Biochemist: Which surface does this antibody Fv cover on its target, the carrier domain of fusarin C synthetase from Gibberella fujikuroi?

Target: KPLTETQERLKLGWLKALPFIDAAIGPDTDFFSAGGNSLRIVSLREYITREFGVTVSVFDLFQASTLGEMAAKIDGST

Starting design: VH: QVQLVQSGAEVKKPGASVKVSCKASGYTFTDHDLHWVRQAPGQGLEWMGYIIPGFGITNYHQNFKDRVTMTRDTSISTAYMELSRLRSDDTAVYYCARYGSIEEGESRLAPWGQGTTVTVSS VL: DIVMSQSPSSLSASVGDRVTITCKSSQSLYDSFINKNFLAWYQQKPGKSPKLLIYWASTRESGVPDRFSGSGSGTDFTLTISSLQPEDFATYYCQQDYNGFTFGQGTKLEIK

This is the structural model for those sequences.
Amino acid sequence: KPLTETQERLKLGWLKALPFIDAAIGPDTDFFSAGGNSLRIVSLREYITREFGVTVSVFDLFQASTLGEMAAKIDGST
Amino acid sequence: QVQLVQSGAEVKKPGASVKVSCKASGYTFTDHDLHWVRQAPGQGLEWMGYIIPGFGITNYHQNFKDRVTMTRDTSISTAYMELSRLRSDDTAVYYCARYGSIEEGESRLAPWGQGTTVTVSS
Amino acid sequence: DIVMSQSPSSLSASVGDRVTITCKSSQSLYDSFINKNFLAWYQQKPGKSPKLLIYWASTRESGVPDRFSGSGSGTDFTLTISSLQPEDFATYYCQQDYNGFTFGQGTKLEIK
């Protein structure tokens, strides 16, 4: 399934927050299973704030930890 | 004062399991990852894994994935590490350590618990 | 796993000496997005838990004396004790958390 525009833009943030990642990132990829931790999720939130101009809490990202879920959270905030 | 207080020493036979507890105080338990590190007698530090307590998210080092389970009880601010199918080379001091806060984003392990000695002998 | 190699494995020094310990990683620990090196240094005395000294390669933890300093970037890092004190003999470990977590094998510092 092709990525949405929000998912594509968010994926770029994931690649910055997880610079070591070697696996493909799809809508069902989980940030923490891919090697993320609490420090890396904070970096991702900074990216989201800057790229999308929206405020999401770190706890929102813990609950919505797949690429698709995070993108939906971002879309719901715009 | 931020503290991590661990359960007492354990003596186990090969093949058994051990569950070590780590009780946190002085900070919001769900704001920090909690790591487990062990040290065999006369040896260096070996990272085992971590848990993110708010959601029970874990990551284990590949050497322990088949035998370790990390859990927590947020109601009593306590993390647990259980290691199964113990061998004599699992004899070590096991530490819990707090990773930097979500808000500060600092990549550091502090403080550490006092350590729990686990001895595996026949 | 990122391999962390410390040198020397042990050394002897006198009170007042300047001591350096090096740590090399098998991969760069520099994260250009965060602009930090994911390298920390710990001190461990016999029978005690490790104590954090330095994180992000050069940031001194609160309460750590200023005679301890960290430097380096990428794959090569150094812990320096500018004027050794009697309470500084211990084993020192470097640690990376760029990808996963691994420790160096340790450097034992003994007083002459």
């Amino acid at each position: 399934k092709p990525l949405t525009e929000t998912q594509e833009r968010l994926k770029l943030g994931w690649l910055k927050a997880l610079p070591f990642i070697d696996a493909a990132i799809g809508p069902d990829t989980d940030f923490f299973s891919a090697g993320g931790n609490s420090l890396r999720i904070v970096s991702l939130r900074e990216y989201i704030t800057r790229e999308f101009g929206v405020t999401v809490s770190v706890f929102d990202l813990f609950q919505a930890s797949t690429l698709g879920e995070m993108a939906a959270k971002i879309d719901g905030s715009t | 004062q931020v503290q991590l207080v661990q359960s007492g020493a354990e003596v186990k036979k090969p093949g058994a399991s051990v569950k070590v507890s780590c009780k946190a105080s002085g900070y919001t338990f769900t704001d920090h990852d909690l790591h487990w590190v062990r040290q065999a007698p006369g040896q260096g530090l070996e990272w085992m894994g971590y848990i993110i307590p708010g959601f029970g998210i874990t990551n284990y080092h590949q050497n322990f994935k088949d035998r370790v389970t990390m859990t927590r009880d947020t109601s009593i601010s306590t993390a647990y590490m259980e290691l199964s199918r113990l061998r004599s080379d699992d004899t070590a001091v096991y530490y819990c350590a707090r990773y930097g806060s979500i808000e500060e984003g600092e990549s550091r392990l502090a403080p550490w618990g006092q350590g729990t000695t686990v001895t595996v002998s026949s | 796993d990122i391999v962390m190699s410390q040198s020397p494995s042990s050394l002897s020094a006198s009170v007042g000496d300047r001591v350096t310990i090096t740590c090399k990683s098998s991969q760069s620990l520099y994260d250009s997005f965060i602009n930090k090196n994911f390298l920390a240094w710990y001190q461990q005395k016999p029978g005690k838990s490790p104590k954090l000294l330095i994180y992000w390669a050069s940031t001194r933890e609160s309460g750590v004396p200023d005679r301890f300093s960290g430097s380096g970037s990428g794959t090569d890092f150094t812990l320096t004790i500018s004027s050794l004190q009697p309470e500084d003999f211990a084993t020192y470990y470097c640690q990376q958390d760029y990808n996963g977590f691994t420790f160096g094998q340790g450097t034992k510092l003994e007083i002459k």

Structural biologist: It covers a loop and helix running from Gly35 to Glu46, flanked by Pro19 and Phe20 and by an aromatic patch of Phe32, Phe59 and Phe62. All structures and binding changes here are computed, not measured. Binder residues carry H: or L: for heavy or light chain, target residues have no prefix, and numbering is sequential along each chain.

Biochemist: What happens with H:Ile102 to Gly and H:Ser107 to Asp, in CDR-H3?

Structural biologist: The isoleucine rests on Val58 and Phe62; the serine grazes Leu39. Predicted affinity decreases, so both edits are dropped. Aspartate lies against Leu39, while glycine makes no lasting contact. Lost hydrophobic packing is a plausible cause, but either edit could be responsible.

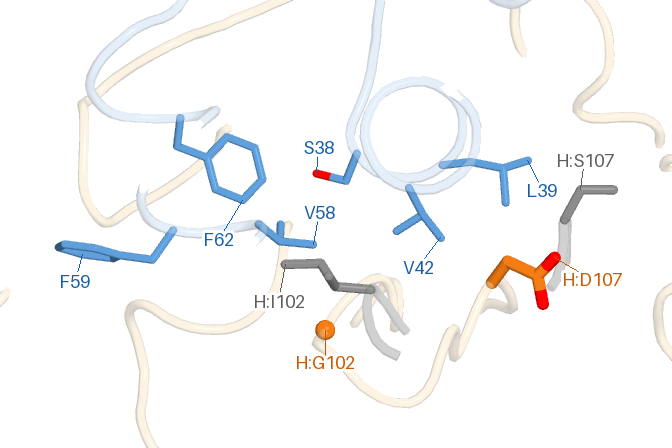
H:Ile102 to Gly and H:Ser107 to Asp near Leu39, Val58 and Phe62, with old side chains gray, new ones orange and target residues blue. Each close-up shows one of several predicted models, with close polar atoms joined by dashes; the text goes by what most predictions agree on, which may be fewer bonds.

Biochemist: And H:Gly54 to Ala with H:Tyr99 to Arg?

Structural biologist: The glycine has no steady partner; the tyrosine touches Leu39. Predicted affinity hardly moves, and neither edit stays. Alanine reaches Phe59 and arginine still meets Leu39, but H:Ile57 leaves Phe32, so gains and losses may cancel.

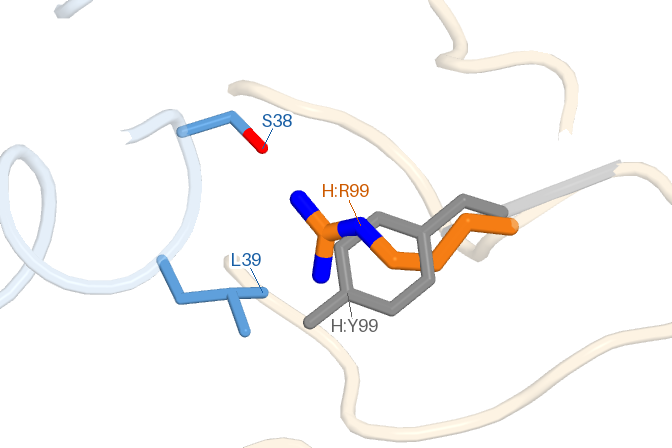
H:Tyr99 to Arg near Ser38 and Leu39, with the old binder overlaid on the new pose.

Biochemist: What about L:Ile34 to Tyr, in CDR-L1?

Structural biologist: The isoleucine sits against Ser43. Predicted affinity increases, making this the best design so far. Tyrosine covers Leu39 and hydrogen-bonds to its backbone, while H:Asn59 gains a bond to the Phe32 backbone. The larger ring probably reaches hydrophobic surface that isoleucine misses.

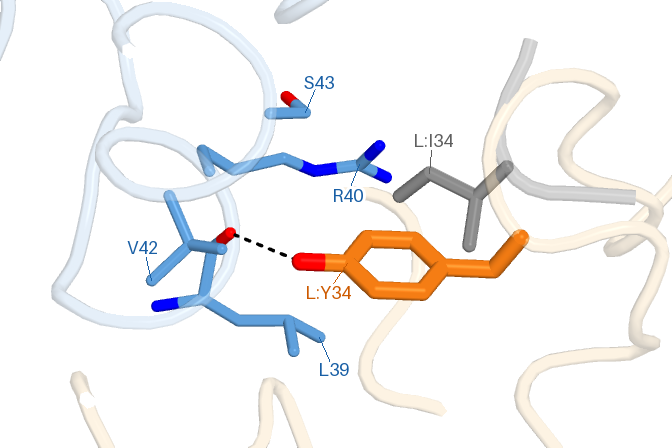
L:Ile34 to Tyr near Leu39 and Ser43.

Biochemist: Suppose L:Tyr34 to Ile comes with L:Asn99 to Glu?

Structural biologist: Those residues touch Leu39 and Phe20, respectively. This mutant is far less likely to bind, by the model, and is discarded. Glutamate keeps Phe20, but isoleucine loses Leu39, and heavy-chain bonds to the Gly36 and Ser38 backbones disappear. The pair seems to disturb the wider interface.

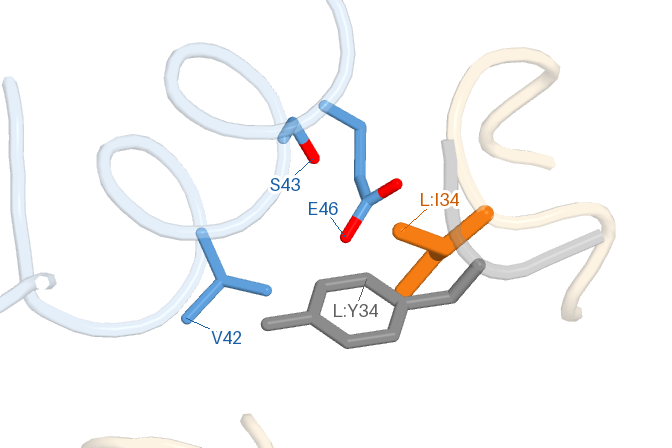
L:Tyr34 to Ile near Val42, Ser43 and Glu46, with the old binder overlaid on the new pose.

Biochemist: And L:Tyr34 to Phe with L:Phe101 to Ile?

Structural biologist: The tyrosine holds Leu39; L:Phe101 brushes Asn37. Predicted affinity is about level, so neither edit is adopted. L:Ile101 makes no stable contact, and L:Phe34 covers Leu39 without the hydrogen bond, suggesting the ring matters more than the hydroxyl.

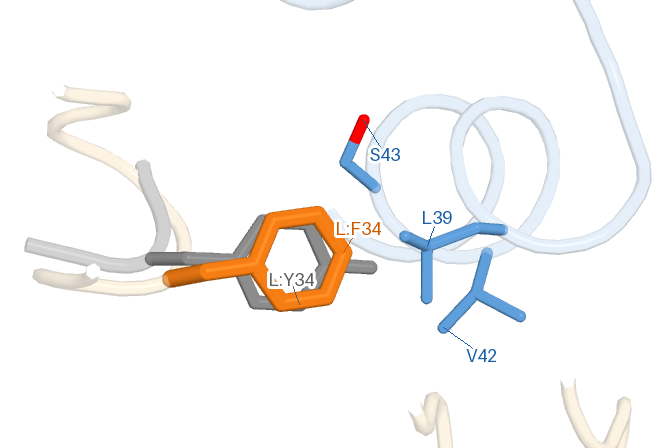
L:Tyr34 to Phe near Leu39, Val42 and Ser43.

Biochemist: How about H:Ile57 to Asn with L:Asn99 to Lys?

Structural biologist: H:Ile57, in CDR-H2, contacts Phe32 and Phe62; L:Asn99, in CDR-L3, contacts Phe20. By the model, binding becomes more likely, and both edits join the best design so far. H:Asn57 keeps Phe32 and hydrogen-bonds to the Phe62 backbone, lysine keeps Phe20, and H:Asn59 bonds to the Ser33 backbone. The added bonds may help, though neither edit is isolated.

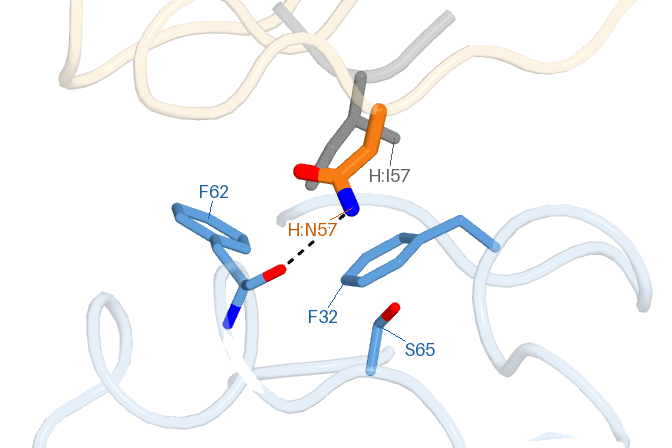
H:Ile57 to Asn near Phe32, Phe62 and Ser65.

Biochemist: What does H:Phe55 to Tyr do?

Structural biologist: That ring lies against Phe59, Phe62 and Gln63. Predicted affinity is essentially unchanged, so phenylalanine stays. Tyrosine has the same partners, its hydroxyl apparently adding little.

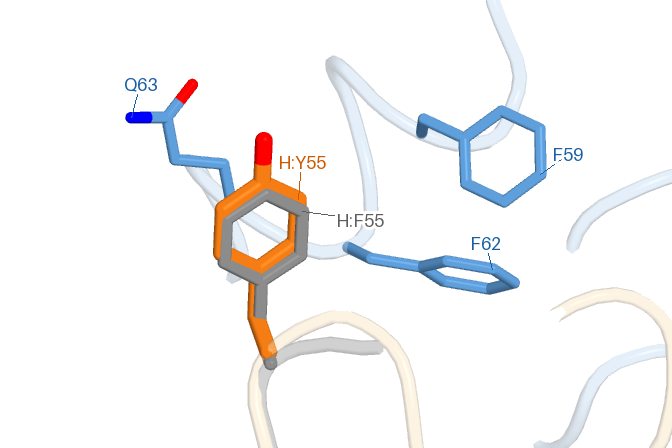
H:Phe55 to Tyr near Phe59, Phe62 and Gln63.

Biochemist: And H:Ser107 to Ile?

Structural biologist: Serine only skims Leu39. Predicted affinity decreases sharply, so serine remains. Isoleucine packs against Leu39, which doesn't explain the loss; perhaps a branched side chain strains the loop.

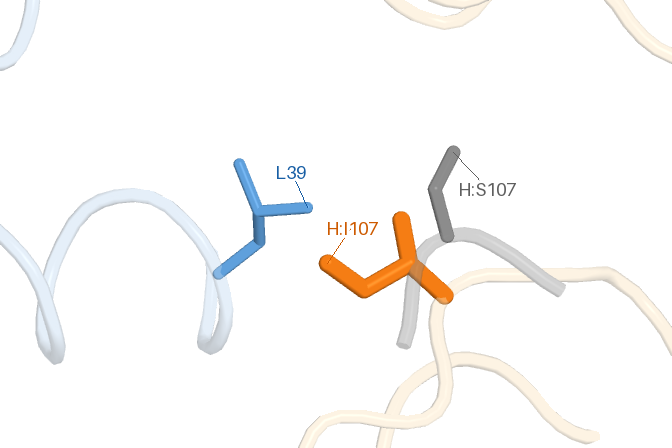
H:Ser107 to Ile beside Leu39.

Biochemist: What of H:Ile102 to Ala with L:Tyr34 to Ile?

Structural biologist: H:Ile102 now spans Val58, Phe59 and Phe62, and the tyrosine holds Leu39. The model makes binding much less likely, and both edits are rejected. Alanine merely brushes Ser38 and Val42, and isoleucine Ser43. Uncovering two hydrophobic spots probably hurts, in unknown shares.

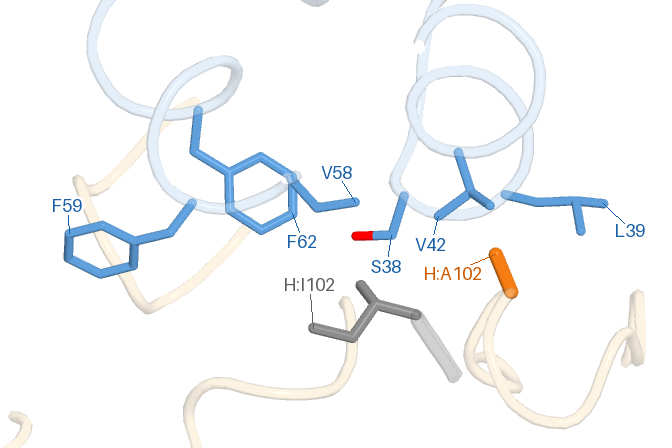
H:Ile102 to Ala near Val58, Phe59 and Phe62.

Biochemist: And H:Asp33 to Lys with H:Ser107 to Asp?

Structural biologist: H:Asp33, in CDR-H1, hydrogen-bonds to the side chain and backbone of Ser38; H:Ser107 grazes Leu39. Predicted affinity decreases steeply, and neither edit survives. The mutant cannot be placed reliably, so its contacts are unknown. Lysine's side chain cannot accept hydrogen bonds, which may contribute.

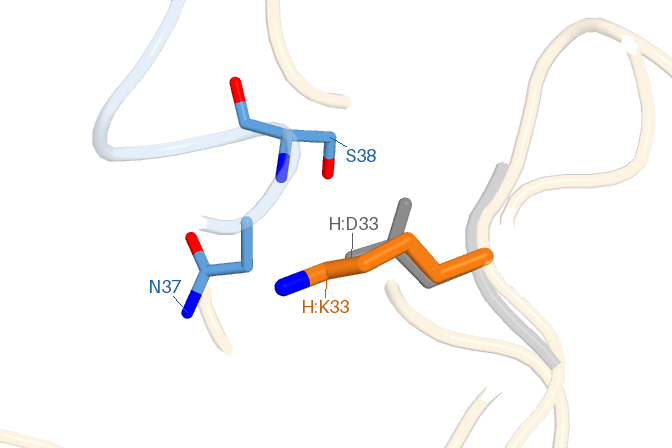
H:Asp33 to Lys near Asn37 and Ser38, with the mutant overlaid on the earlier design's pose.

Biochemist: How does H:Tyr99 to Phe fare?

Structural biologist: The tyrosine leans on Leu39. This mutant is less likely to bind, by the model, so tyrosine stays. Phenylalanine still meets Leu39, with small rearrangements around Ser38. The contacts give no clear reason, though the earlier tolerance of arginine hints that a polar tip helps.

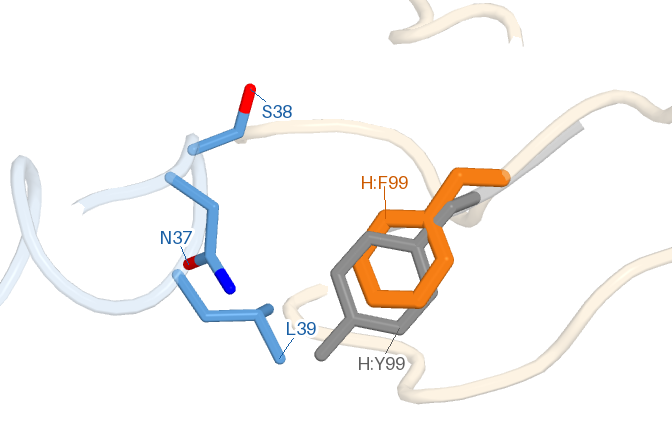
H:Tyr99 to Phe near Asn37, Ser38 and Leu39.

Biochemist: And H:Phe55 to Asn?

Structural biologist: The ring touches Phe59, Phe62 and Gln63. Predicted affinity holds roughly steady, and the edit is set aside. Asparagine contacts Phe62 and bonds to its backbone as H:Asn57 switches to Asp30. Polar contacts may offset the lost packing.

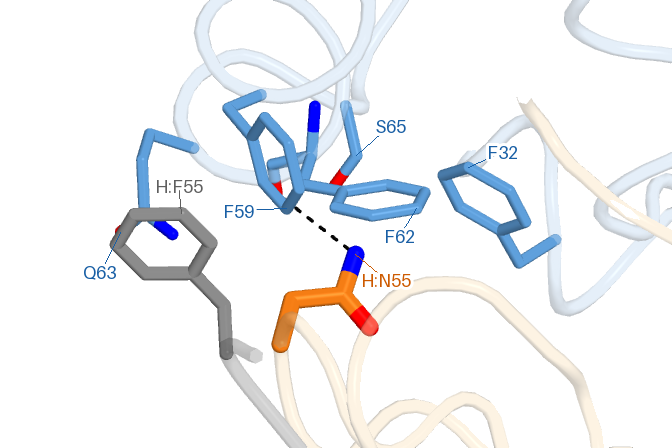
H:Phe55 to Asn near Phe59, Phe62 and Gln63.

Biochemist: What about L:Asp31 to Trp?

Structural biologist: The aspartate forms a salt bridge with Arg40. A large decrease in predicted affinity rules the edit out. Tryptophan touches Ala17 through Pro19 and Arg40, and bonds to the Lys16 backbone, but the salt bridge and L:Tyr34's hydrogen bond vanish. Broader contact apparently cannot replace the charge pairing.

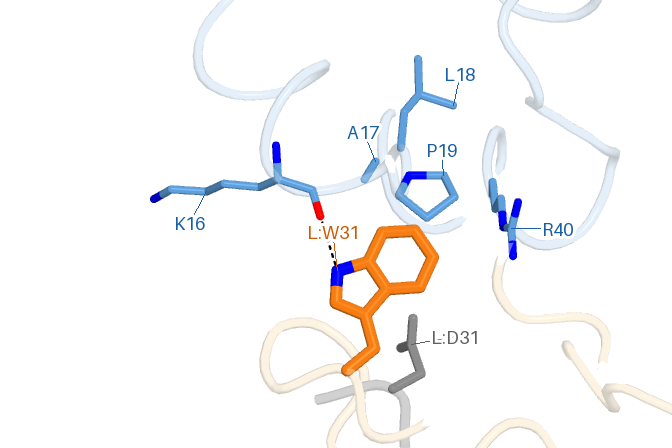
L:Asp31 to Trp near Lys16, Pro19 and Arg40.

Biochemist: And H:Thr30 to Ile?

Structural biologist: Threonine just reaches Phe59. Binding is about as likely, by the model, so threonine remains. Isoleucine settles against Phe59, perhaps too peripherally to matter.

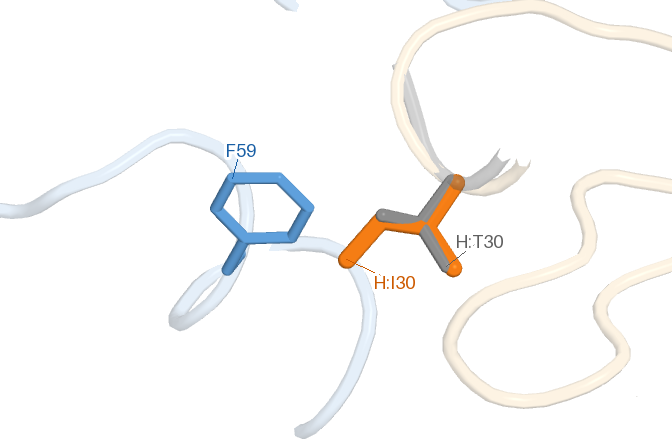
H:Thr30 to Ile beside Phe59.

Biochemist: What follows from L:Lys99 to Arg?

Structural biologist: Lysine rests on Phe20. Predicted affinity changes little, and lysine stays. Arginine keeps Phe20, bonds to its backbone and forms a salt bridge with Asp22. The cost of shedding water may cancel those gains.

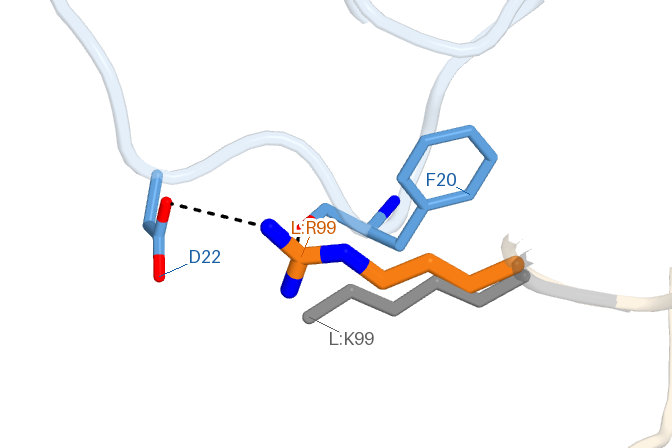
L:Lys99 to Arg near Phe20 and Asp22.

Biochemist: And H:Asp33 to Glu with H:Phe55 to Tyr?

Structural biologist: The aspartate bonds to Ser38; the ring meets Phe59, Phe62 and Gln63. Predicted affinity increases, so this mutant becomes the best design so far. Both replacements keep those contacts, while H:Asn57 adds packing against Phe62 and L:Phe33 against Val42. Since tyrosine alone changes little, glutamate's longer reach probably helps, possibly in concert with it.

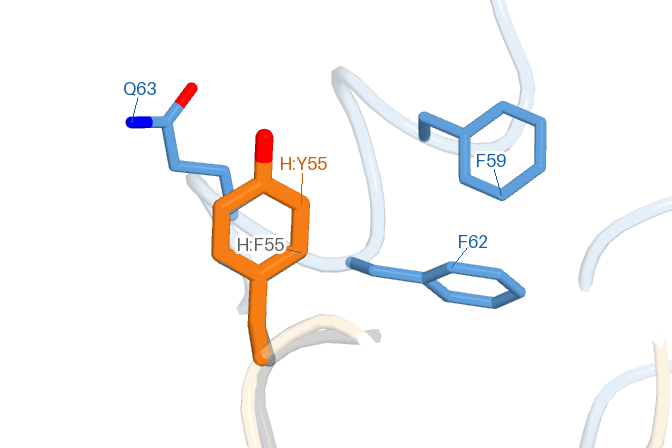
H:Phe55 to Tyr beside Phe59, Phe62 and Gln63.

Biochemist: What about H:Glu33 to Asn?

Structural biologist: Glutamate bonds to both the backbone and side chain of Ser38. Predicted affinity decreases greatly, so glutamate stays. Asparagine keeps only the side-chain bond, H:Asn57 loses Phe32, and H:Ile102 loses Val58 and Phe59. A carboxylate here seems to anchor the heavy chain.

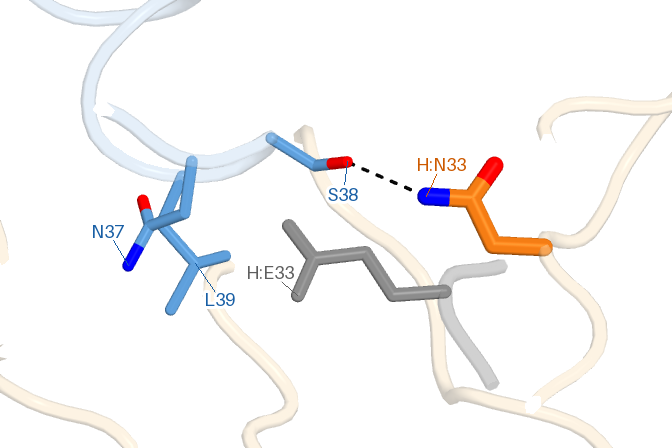
H:Glu33 to Asn near Asn37, Ser38 and Leu39.

Biochemist: Which design is best overall?

Structural biologist: The one carrying H:Asp33 to Glu, H:Phe55 to Tyr, H:Ile57 to Asn, L:Ile34 to Tyr and L:Asn99 to Lys. Its predicted affinity is far above the starting design's, and its interface is modelled with confidence.

Final design: VH: QVQLVQSGAEVKKPGASVKVSCKASGYTFTDHELHWVRQAPGQGLEWMGYIIPGYGNTNYHQNFKDRVTMTRDTSISTAYMELSRLRSDDTAVYYCARYGSIEEGESRLAPWGQGTTVTVSS VL: DIVMSQSPSSLSASVGDRVTITCKSSQSLYDSFYNKNFLAWYQQKPGKSPKLLIYWASTRESGVPDRFSGSGSGTDFTLTISSLQPEDFATYYCQQDYKGFTFGQGTKLEIK

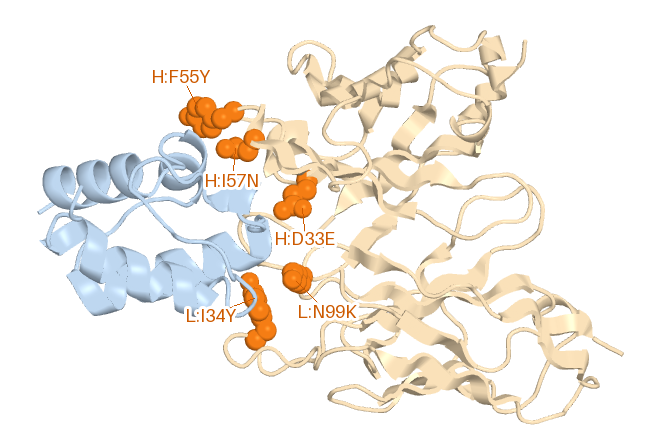
The final complex, with the target pale blue, the binder pale orange and side chains that differ from the start as orange spheres.

Biochemist: So what does this target want from a binder?

Structural biologist: The predictions favor two acidic anchors, H:Glu33 at Ser38 and L:Asp31 at Arg40. Around Leu39 they prefer an aromatic ring at L:34, tyrosine over phenylalanine at H:99 and a small serine at H:107. Paired edits suggest keeping a bulky hydrophobic side chain at H:102 for Val58, Phe59 and Phe62, and a hydrogen-bonding one at H:57 for the Phe62 backbone. H:30 and H:55 are more tolerant, and L:99 takes lysine or arginine. The predictions argue against removing either acid, shrinking H:102, putting isoleucine at L:34 or enlarging H:107, even when the change brings new contacts.